User: The target is archaeal ribonuclease P protein component 2.

Target sequence: MKKPRNMSKPKDKHKVNPLKPSMREKKRYVAYEIMSDKPVRGGDKALIRRINELLGVFSTSKAGVMSVKYNNARQRGVLRVDRKFVDHIRSCFVMIKHLNNEEVLIRTLRVSGMINKLKDIIA

Starting binder sequence: DKFEKYLNQARKLFKKIIKAAKHAKKGKKGRKKFIELGFKFLILVSKALRAATREQRKEIRKLLDAFKEAMIELKKQ

In silico complex, binder last:
Amino acid sequence: MKKPRNMSKPKDKHKVNPLKPSMREKKRYVAYEIMSDKPVRGGDKALIRRINELLGVFSTSKAGVMSVKYNNARQRGVLRVDRKFVDHIRSCFVMIKHLNNEEVLIRTLRVSGMINKLKDIIA
Amino acid sequence: DKFEKYLNQARKLFKKIIKAAKHAKKGKKGRKKFIELGFKFLILVSKALRAATREQRKEIRKLLDAFKEAMIELKKQ
């Protein structure tokens, strides 16, 4: 009958506690890198704009894409998306050839339900 | 090795997409399969890109350009 852990509920989301179901089950964090020979200004905003254009082509207007972190110097960032649209977003990355007239390749670095697991790859 | 694995899988799937597109012009079920294969192709390319060295990125660009040109040509039909 006994579980390996105490069944006391987590007190709040600020501690190292199990992730709340709403975060793990509904949203995913997609870490990415915009690779380019020359810098891309405002890469995360340009990326979101281009993704929204492409999502219209896929008839998937409710992906809920949001930029939640961006390191401009490394051109690495994190998007928050609905779990069921992660592969749509990763496909968008591959399809994008230019951001702000600069030729790019955009790769997925990691996908996680917990943004904390992405901090080291973005920093 | 992971790069070659995923890239070769993407190339094989690209050929299947072209073949499926020729059949897809006849019906709705074929169009659904064509779209599904297209997503699978792009995910394979994403995996290859994750494993790619700087030099290997050129092969990915060539494959993506070929895919995009093929999609444009198929759209004309």
């Amino acid at each position: 009958m006994k579980k390996p852990r105490n069944m006391s509920k987590p007190k709040d989301k600020h501690k190292v506690n199990p992730l709340k179901p709403s975060m793990r089950e509904k949203k995913r964090y997609v870490a990415y890198e915009i690779m380019s020979d020359k810098p891309v200004r405002g890469g995360d905003k340009a990326l979101i704009r281009r993704i929204n254009e492409l999502l219209g082509v896929f008839s998937t207007s409710k992906a809920g894409v949001m930029s939640v972190k961006y390191n401009n110097a490394r051109q690495r960032g994190v998007l928050r998306v609905d779990r069921k649209f992660v592969d749509h977003i990763r496909s968008c990355f591959v399809m994008i050839k230019h951001l702000n007239n600069e030729e790019v390749l955009i790769r997925t670095l990691r996908v996680s339900g917990m943004i904390n697991k992405l901090k080291d790859i973005i920093a | 090795d992971k790069f070659e694995k995923y890239l070769n899988q993407a190339r094989k799937l690209f050929k299947k997409i072209i073949k499926a597109a020729k059949h897809a012009k006849k019906g709705k079920k074929g169009r659904k399969k064509f779209i599904e294969l297209g997503f699978k192709f792009l995910i394979l390319v994403s995996k290859a890109l994750r494993a790619a060295t700087r030099e290997q990125r050129k092969e990915i660009r060539k494959l993506l350009d070929a895919f995009k040109e093929a999609m444009i040509e198929l759209k004309k039909q």

Advisor: Every structure and binding outcome here is computed, and nothing has been measured.

User: The first step puts lysine in place of Arg61 and glycine in place of Asp65, both in the binder's third helix. What happens?

Advisor: Arg61 rests against the target's Leu105 and forms a salt bridge with its Glu103, while Asp65 pairs with its Lys97. The variant underperforms in silico, so the starting design remains the incumbent. Lys61 only grazes its neighbors, and Gly65 has no lasting contact. Losing the salt bridges may explain this, though glycine can also destabilize a helix.

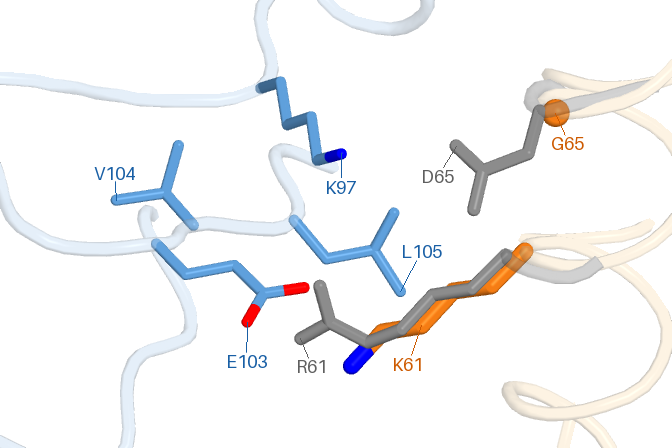
Lysine in place of Arg61 and glycine in place of Asp65, with old side chains gray, new ones orange, and target Lys97, Glu103 and Leu105 blue. These views use one predicted model apiece and draw its polar contacts as dashes; only those that persist from model to model count as bonds in the text.

User: What about glutamine in place of Arg50, in the second helix?

Advisor: Arg50 lies against target Leu109 and hydrogen-bonds to its backbone. The calculation favors the substitution, making this the new incumbent. Gln50 keeps that bond, meets target Thr108 and hydrogen-bonds to target Arg90. Elsewhere, binder Ser46 gains a bond to Arg90 and binder Phe39 reaches target Asp87, though some packing on target Met35 and Glu103 goes. A neutral amide probably suits Arg90 better than another positive charge.

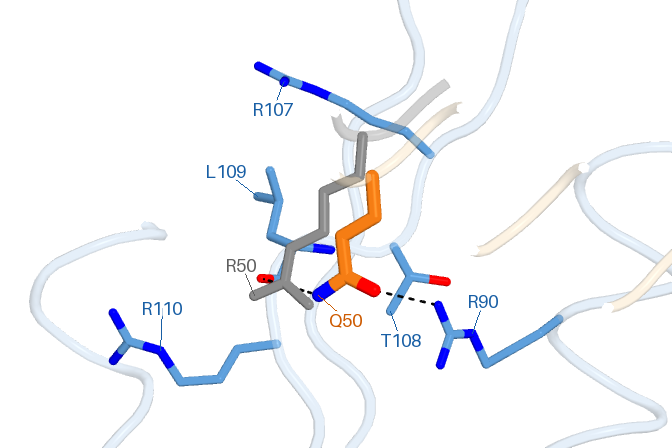
Glutamine in place of Arg50, near target Arg90, Thr108 and Leu109.

User: And tryptophan in place of Leu49, next door?

Advisor: Leu49 sits against Leu105 and Arg107 on a target strand. Tryptophan is predicted to weaken binding greatly and is dropped. No reliable binding arrangement emerges, perhaps because the ring is too bulky for this spot.

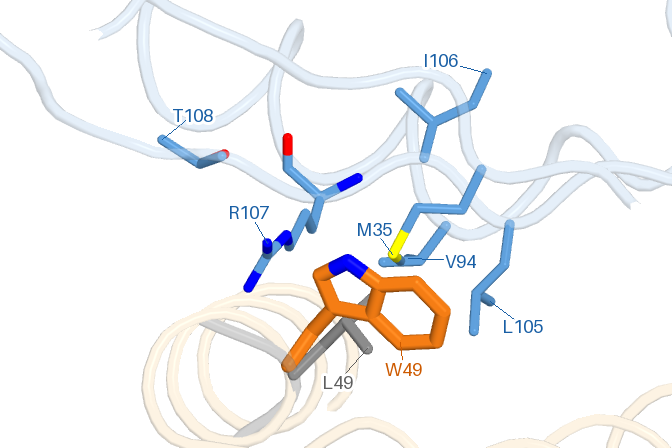
Tryptophan in place of Leu49, overlaid on the earlier design's pose, near target Leu105 and Arg107.

User: How does tyrosine in place of Arg57 fare, in the third helix?

Advisor: Arg57 touches the target's Met35 and Leu105, close to the like charge of its Arg107. The result is essentially a tie, and the incumbent stays. Tyr57 preserves the packing and hydrogen-bonds to Arg107, so the contacts don't explain the lack of gain.

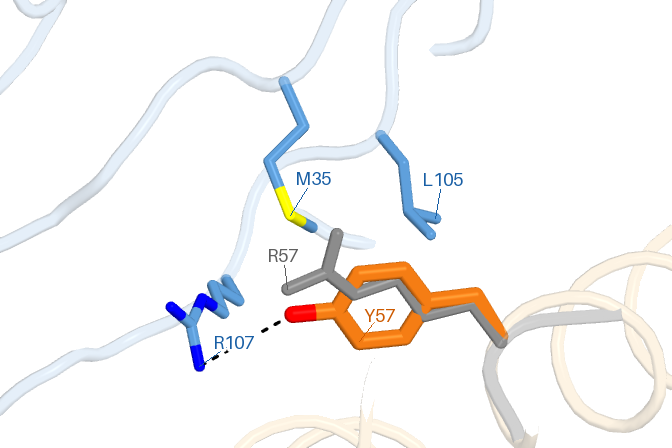
Tyrosine in place of Arg57, beside target Met35, Leu105 and Arg107.

User: Suppose leucine goes in place of Ala52, in a binder loop, with glutamate in place of Arg57.

Advisor: Ala52 just brushes target Arg107, while Arg57 lies on target Met35 and Leu105. The pair is strongly disfavored by the calculation and is not kept. Leu52 reaches Met35, and its backbone bonds to Arg107. Glu57 retains Leu105 but leaves Met35. These shifts don't account for so large a setback, and neither substitution can be singled out.

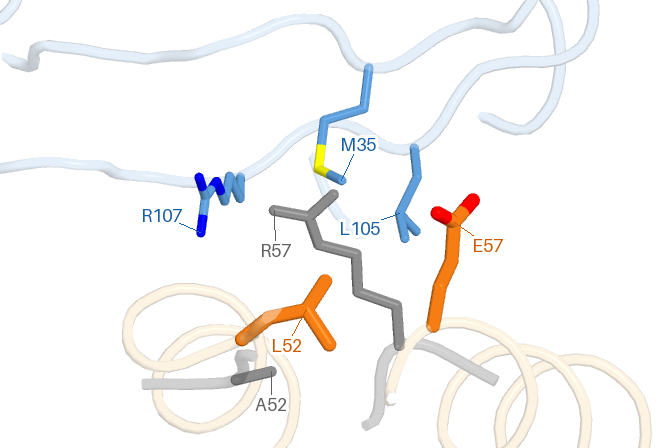
Leucine in place of Ala52 and glutamate in place of Arg57, with target Met35, Leu105 and Arg107.

User: What of methionine in place of Leu42 with glutamate in place of Ser46, both in the second helix?

Advisor: Leu42 nestles against Ser91, Val94 and Met95 on a target helix, and Ser46 hydrogen-bonds to target Arg90. This variant underperforms badly in silico, leaving the incumbent unchanged. Its position on the target is uncertain. Longer side chains may crowd the interface, but either could be responsible.

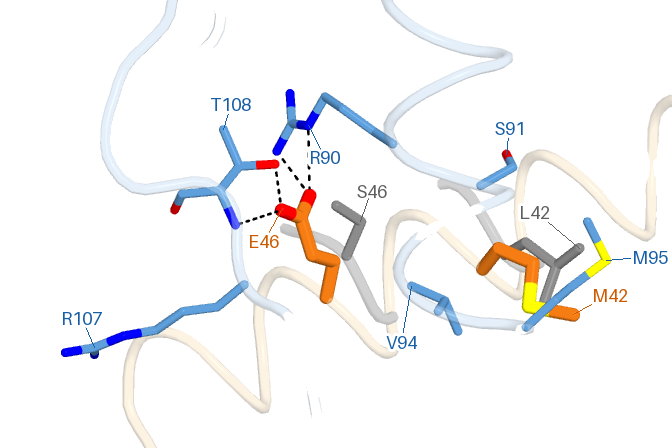
Methionine in place of Leu42 and glutamate in place of Ser46, near target Arg90, Ser91, Val94 and Met95.

User: And aspartate in place of Ser46, alone?

Advisor: Serine's bond to target Arg90 is again at stake. Predicted binding weakens, so serine stays. Asp46 forms a salt bridge with Arg90, touches target Val94 and bonds to target Thr108. However, binder Gln50 trades its bonds to Arg90 and the target's Leu109 backbone for one to the Thr108 backbone. That rearrangement may cost more than the salt bridge provides.

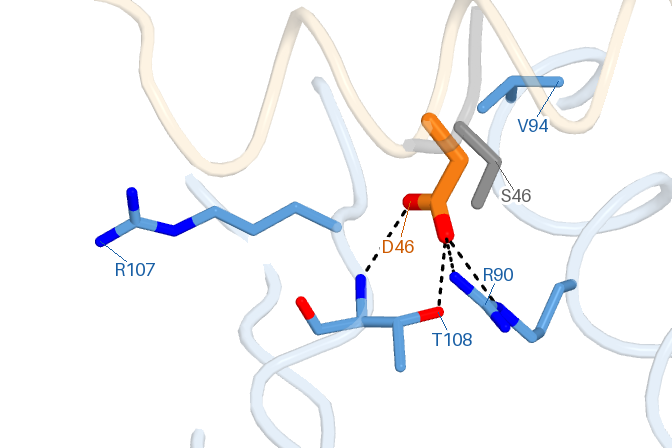
Aspartate in place of Ser46, with target Arg90, Val94 and Thr108.

User: What does phenylalanine in place of Leu49 do?

Advisor: It replaces the leucine lying on target Leu105 and Arg107. The calculation heavily disfavors it, and it is discarded. As with tryptophan, the binder cannot be placed reliably, suggesting that aromatic rings fit poorly here.

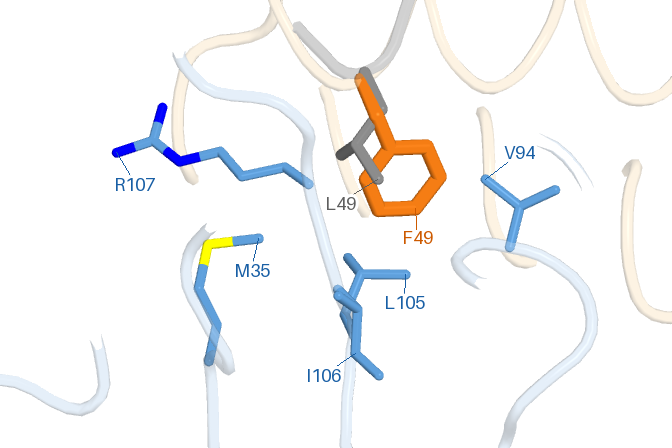
Phenylalanine in place of Leu49, overlaid on the earlier design's pose, near target Leu105 and Arg107.

User: This step has tyrosine in place of Phe39 and valine in place of Leu42, in the second helix. How does it compare?

Advisor: Phe39 covers target Asp87, His88 and Ser91, and Leu42 continues along that helix to Val94 and Met95. The pair is predicted to weaken binding sharply, so neither carries forward. No dependable complex emerges. The added hydroxyl might be hard to accommodate, or the shorter, branched valine might pack poorly.

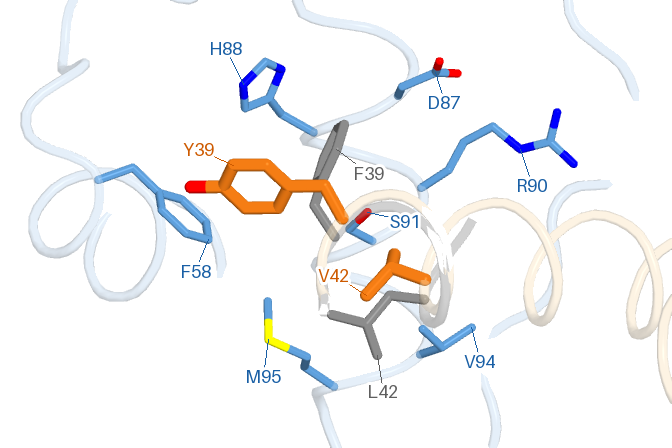
Tyrosine in place of Phe39 and valine in place of Leu42, overlaid on the earlier design's pose, near target Asp87, His88, Ser91 and Val94.

User: How about tyrosine in place of Ser46?

Advisor: Serine offers its small hydroxyl to target Arg90. Tyrosine underperforms by a wide margin in silico and is set aside. There is no trustworthy arrangement to inspect, but the ring plausibly needs more room than this position allows.

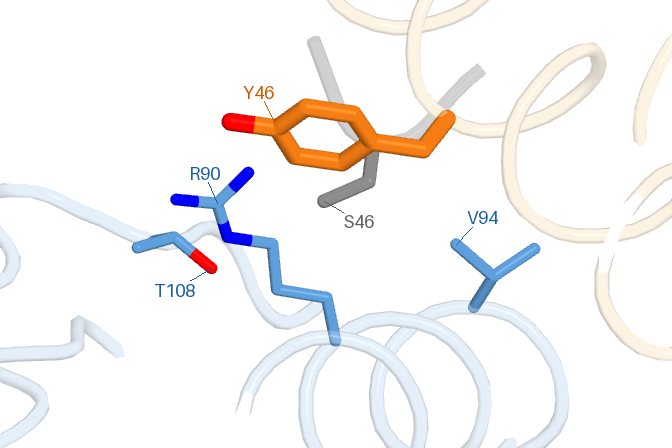
Tyrosine in place of Ser46, near target Arg90, Val94 and Thr108.

User: And isoleucine in place of Leu49?

Advisor: Leucine's partners are still target Leu105 and Arg107. Predicted binding is about unchanged, and the incumbent stands. Ile49 keeps those partners, although binder Arg61 slips off Leu105. An aliphatic side chain of similar size seems acceptable where rings are not.

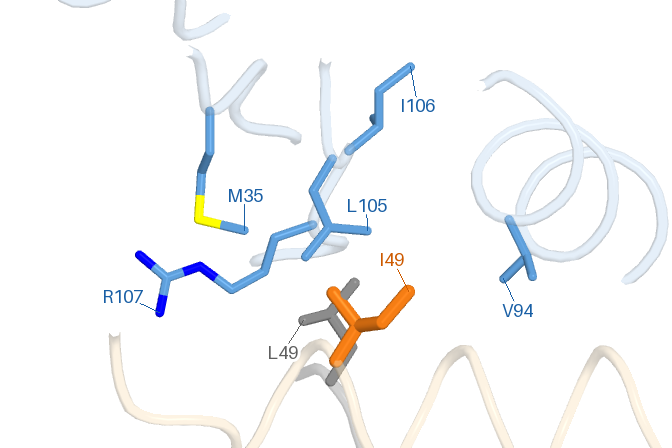
Isoleucine in place of Leu49, beside target Leu105 and Arg107.

User: What happens with tyrosine in place of Leu64, in the third helix?

Advisor: Leu64 makes a hydrophobic contact with target Val94. Tyrosine is disfavored by the calculation, so leucine remains. Tyr64 touches target Met95 as well as Val94, but a larger ring with a polar tip may suit this greasy patch less well.

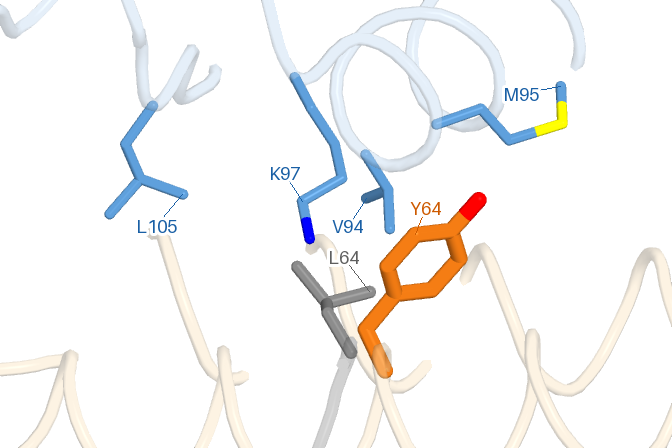
Tyrosine in place of Leu64, near target Val94 and Met95.

User: In the same helix, what about leucine in place of Arg57 with phenylalanine in place of Lys68?

Advisor: Arg57 rests on the target's Met35 and Leu105 near its Arg107, and Lys68 hydrogen-bonds to the backbone of its Met95. The pair outperforms the incumbent in silico and takes over. Leu57 keeps only Met35, while Phe68 lies against target Met95 and Lys97. Binder Gln50 gains packing on target Leu109, and the backbone of binder Ala52 bonds to Arg107. Added hydrophobic packing and reduced charge repulsion may both help, but their effects aren't separated.

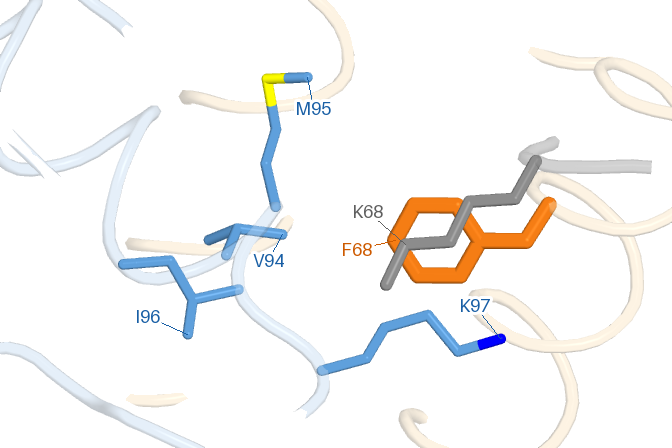
Phenylalanine in place of Lys68, beside target Met95 and Lys97.

User: How does aspartate in place of Lys47 do, in the second helix?

Advisor: Lys47 only skims target Arg90. The calculation has no real preference, so lysine stays. Asp47 forms a salt bridge with Arg90 while binder Gln50 loses its bond to that residue, and the changes may cancel.

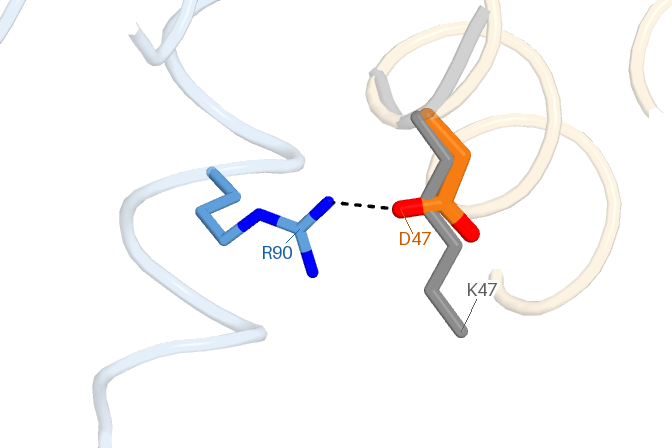
Aspartate in place of Lys47, with target Arg90.

User: And histidine in place of Leu42?

Advisor: Leu42 contacts target Ser91, Val94 and Met95. The variant comes out about level in silico and is not adopted. His42 keeps that packing and hydrogen-bonds to Ser91, which perhaps offsets the cost of burying a more polar group.

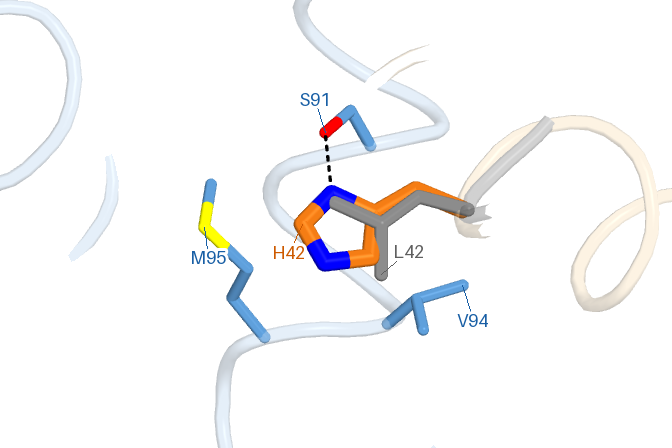
Histidine in place of Leu42, against target Ser91, Val94 and Met95.

User: What about glycine in place of His23, in the first helix?

Advisor: His23 has no persistent contact with the target. Predicted binding hardly moves, and the incumbent holds. Gly23 makes none either, which probably explains the indifference.

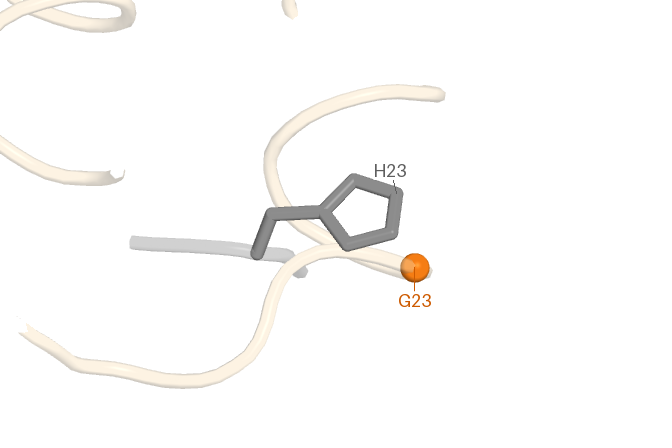
Glycine in place of His23, with the old binder overlaid on the new pose and no target residue close enough to draw.

User: What comes of asparagine in place of Ser46?

Advisor: In this incumbent, Ser46 both touches and hydrogen-bonds to target Arg90. Asparagine underperforms in silico and is dropped. It bonds to Arg90, including its backbone, and to target Thr108, but binder Gln50 loses its packing on target Leu109. As with aspartate, a bigger residue appears to disturb that glutamine.

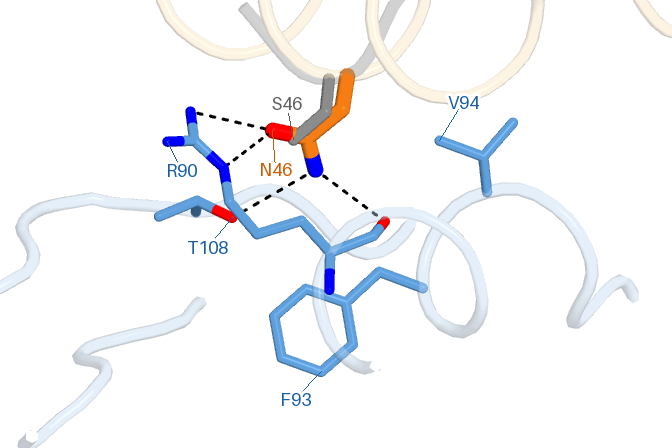
Asparagine in place of Ser46, near target Arg90 and Thr108.

User: And aspartate in place of Ile35, in the binder's second helix?

Advisor: Ile35 does not consistently touch the target. The substitution is neutral in the calculation, so isoleucine remains. Asp35 also finds no steady partner, suggesting this position contributes little to the interface.

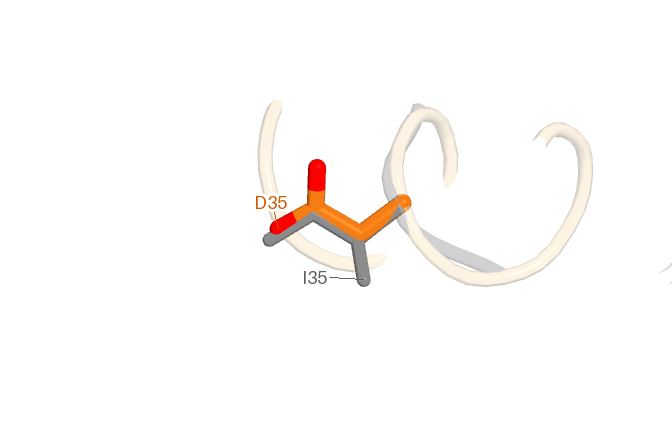
Aspartate in place of binder Ile35, with no target residue near enough to show.

User: Which design is best overall, and what does this target want from a binder?

Advisor: The best carries glutamine in place of Arg50, leucine in place of Arg57 and phenylalanine in place of Lys68. It outperforms the start in silico, and its interface is predicted with confidence.

Final binder sequence: DKFEKYLNQARKLFKKIIKAAKHAKKGKKGRKKFIELGFKFLILVSKALQAATREQLKEIRKLLDAFFEAMIELKKQ

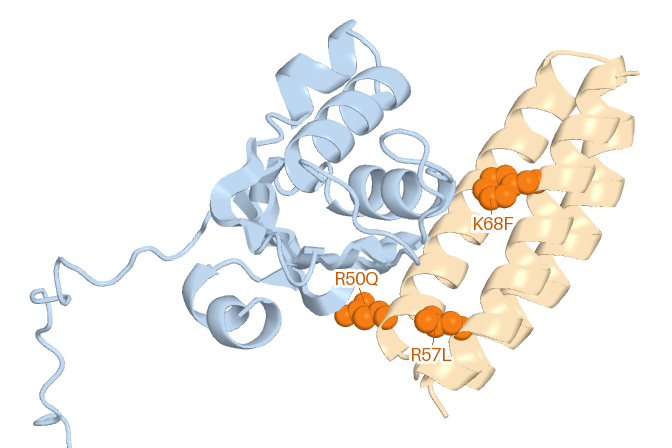
The whole final complex, with the target pale blue, the binder pale orange and side chains that differ from the start as orange spheres.

The predictions favor a largely hydrophobic binder face against the target helix bearing Asp87, Ser91, Val94 and Met95. Binder Phe39, Leu42, Ile43, Val45 and Leu64 supply it, with histidine tolerated at 42. Binder Phe68 extends it to target Lys97, and Leu57 covers target Met35, though these two are favored only as a pair.

Along the target strand, the predictions prefer leucine or isoleucine at binder position 49, against target Leu105 and Arg107. Around target Arg90, they favor a small serine at 46 and a neutral glutamine at 50, which also bonds to the target's Leu109 backbone.

They disfavor aromatic rings at 49, tyrosine at 64, and the larger residues tried at 46, even those that add hydrogen bonds. They also argue against several pairs: Lys61 with Gly65, Leu52 with Glu57, and Tyr39 with Val42. Overall, they favor side chains that fit the available space and preserve their neighbors' interactions over those that merely add contacts.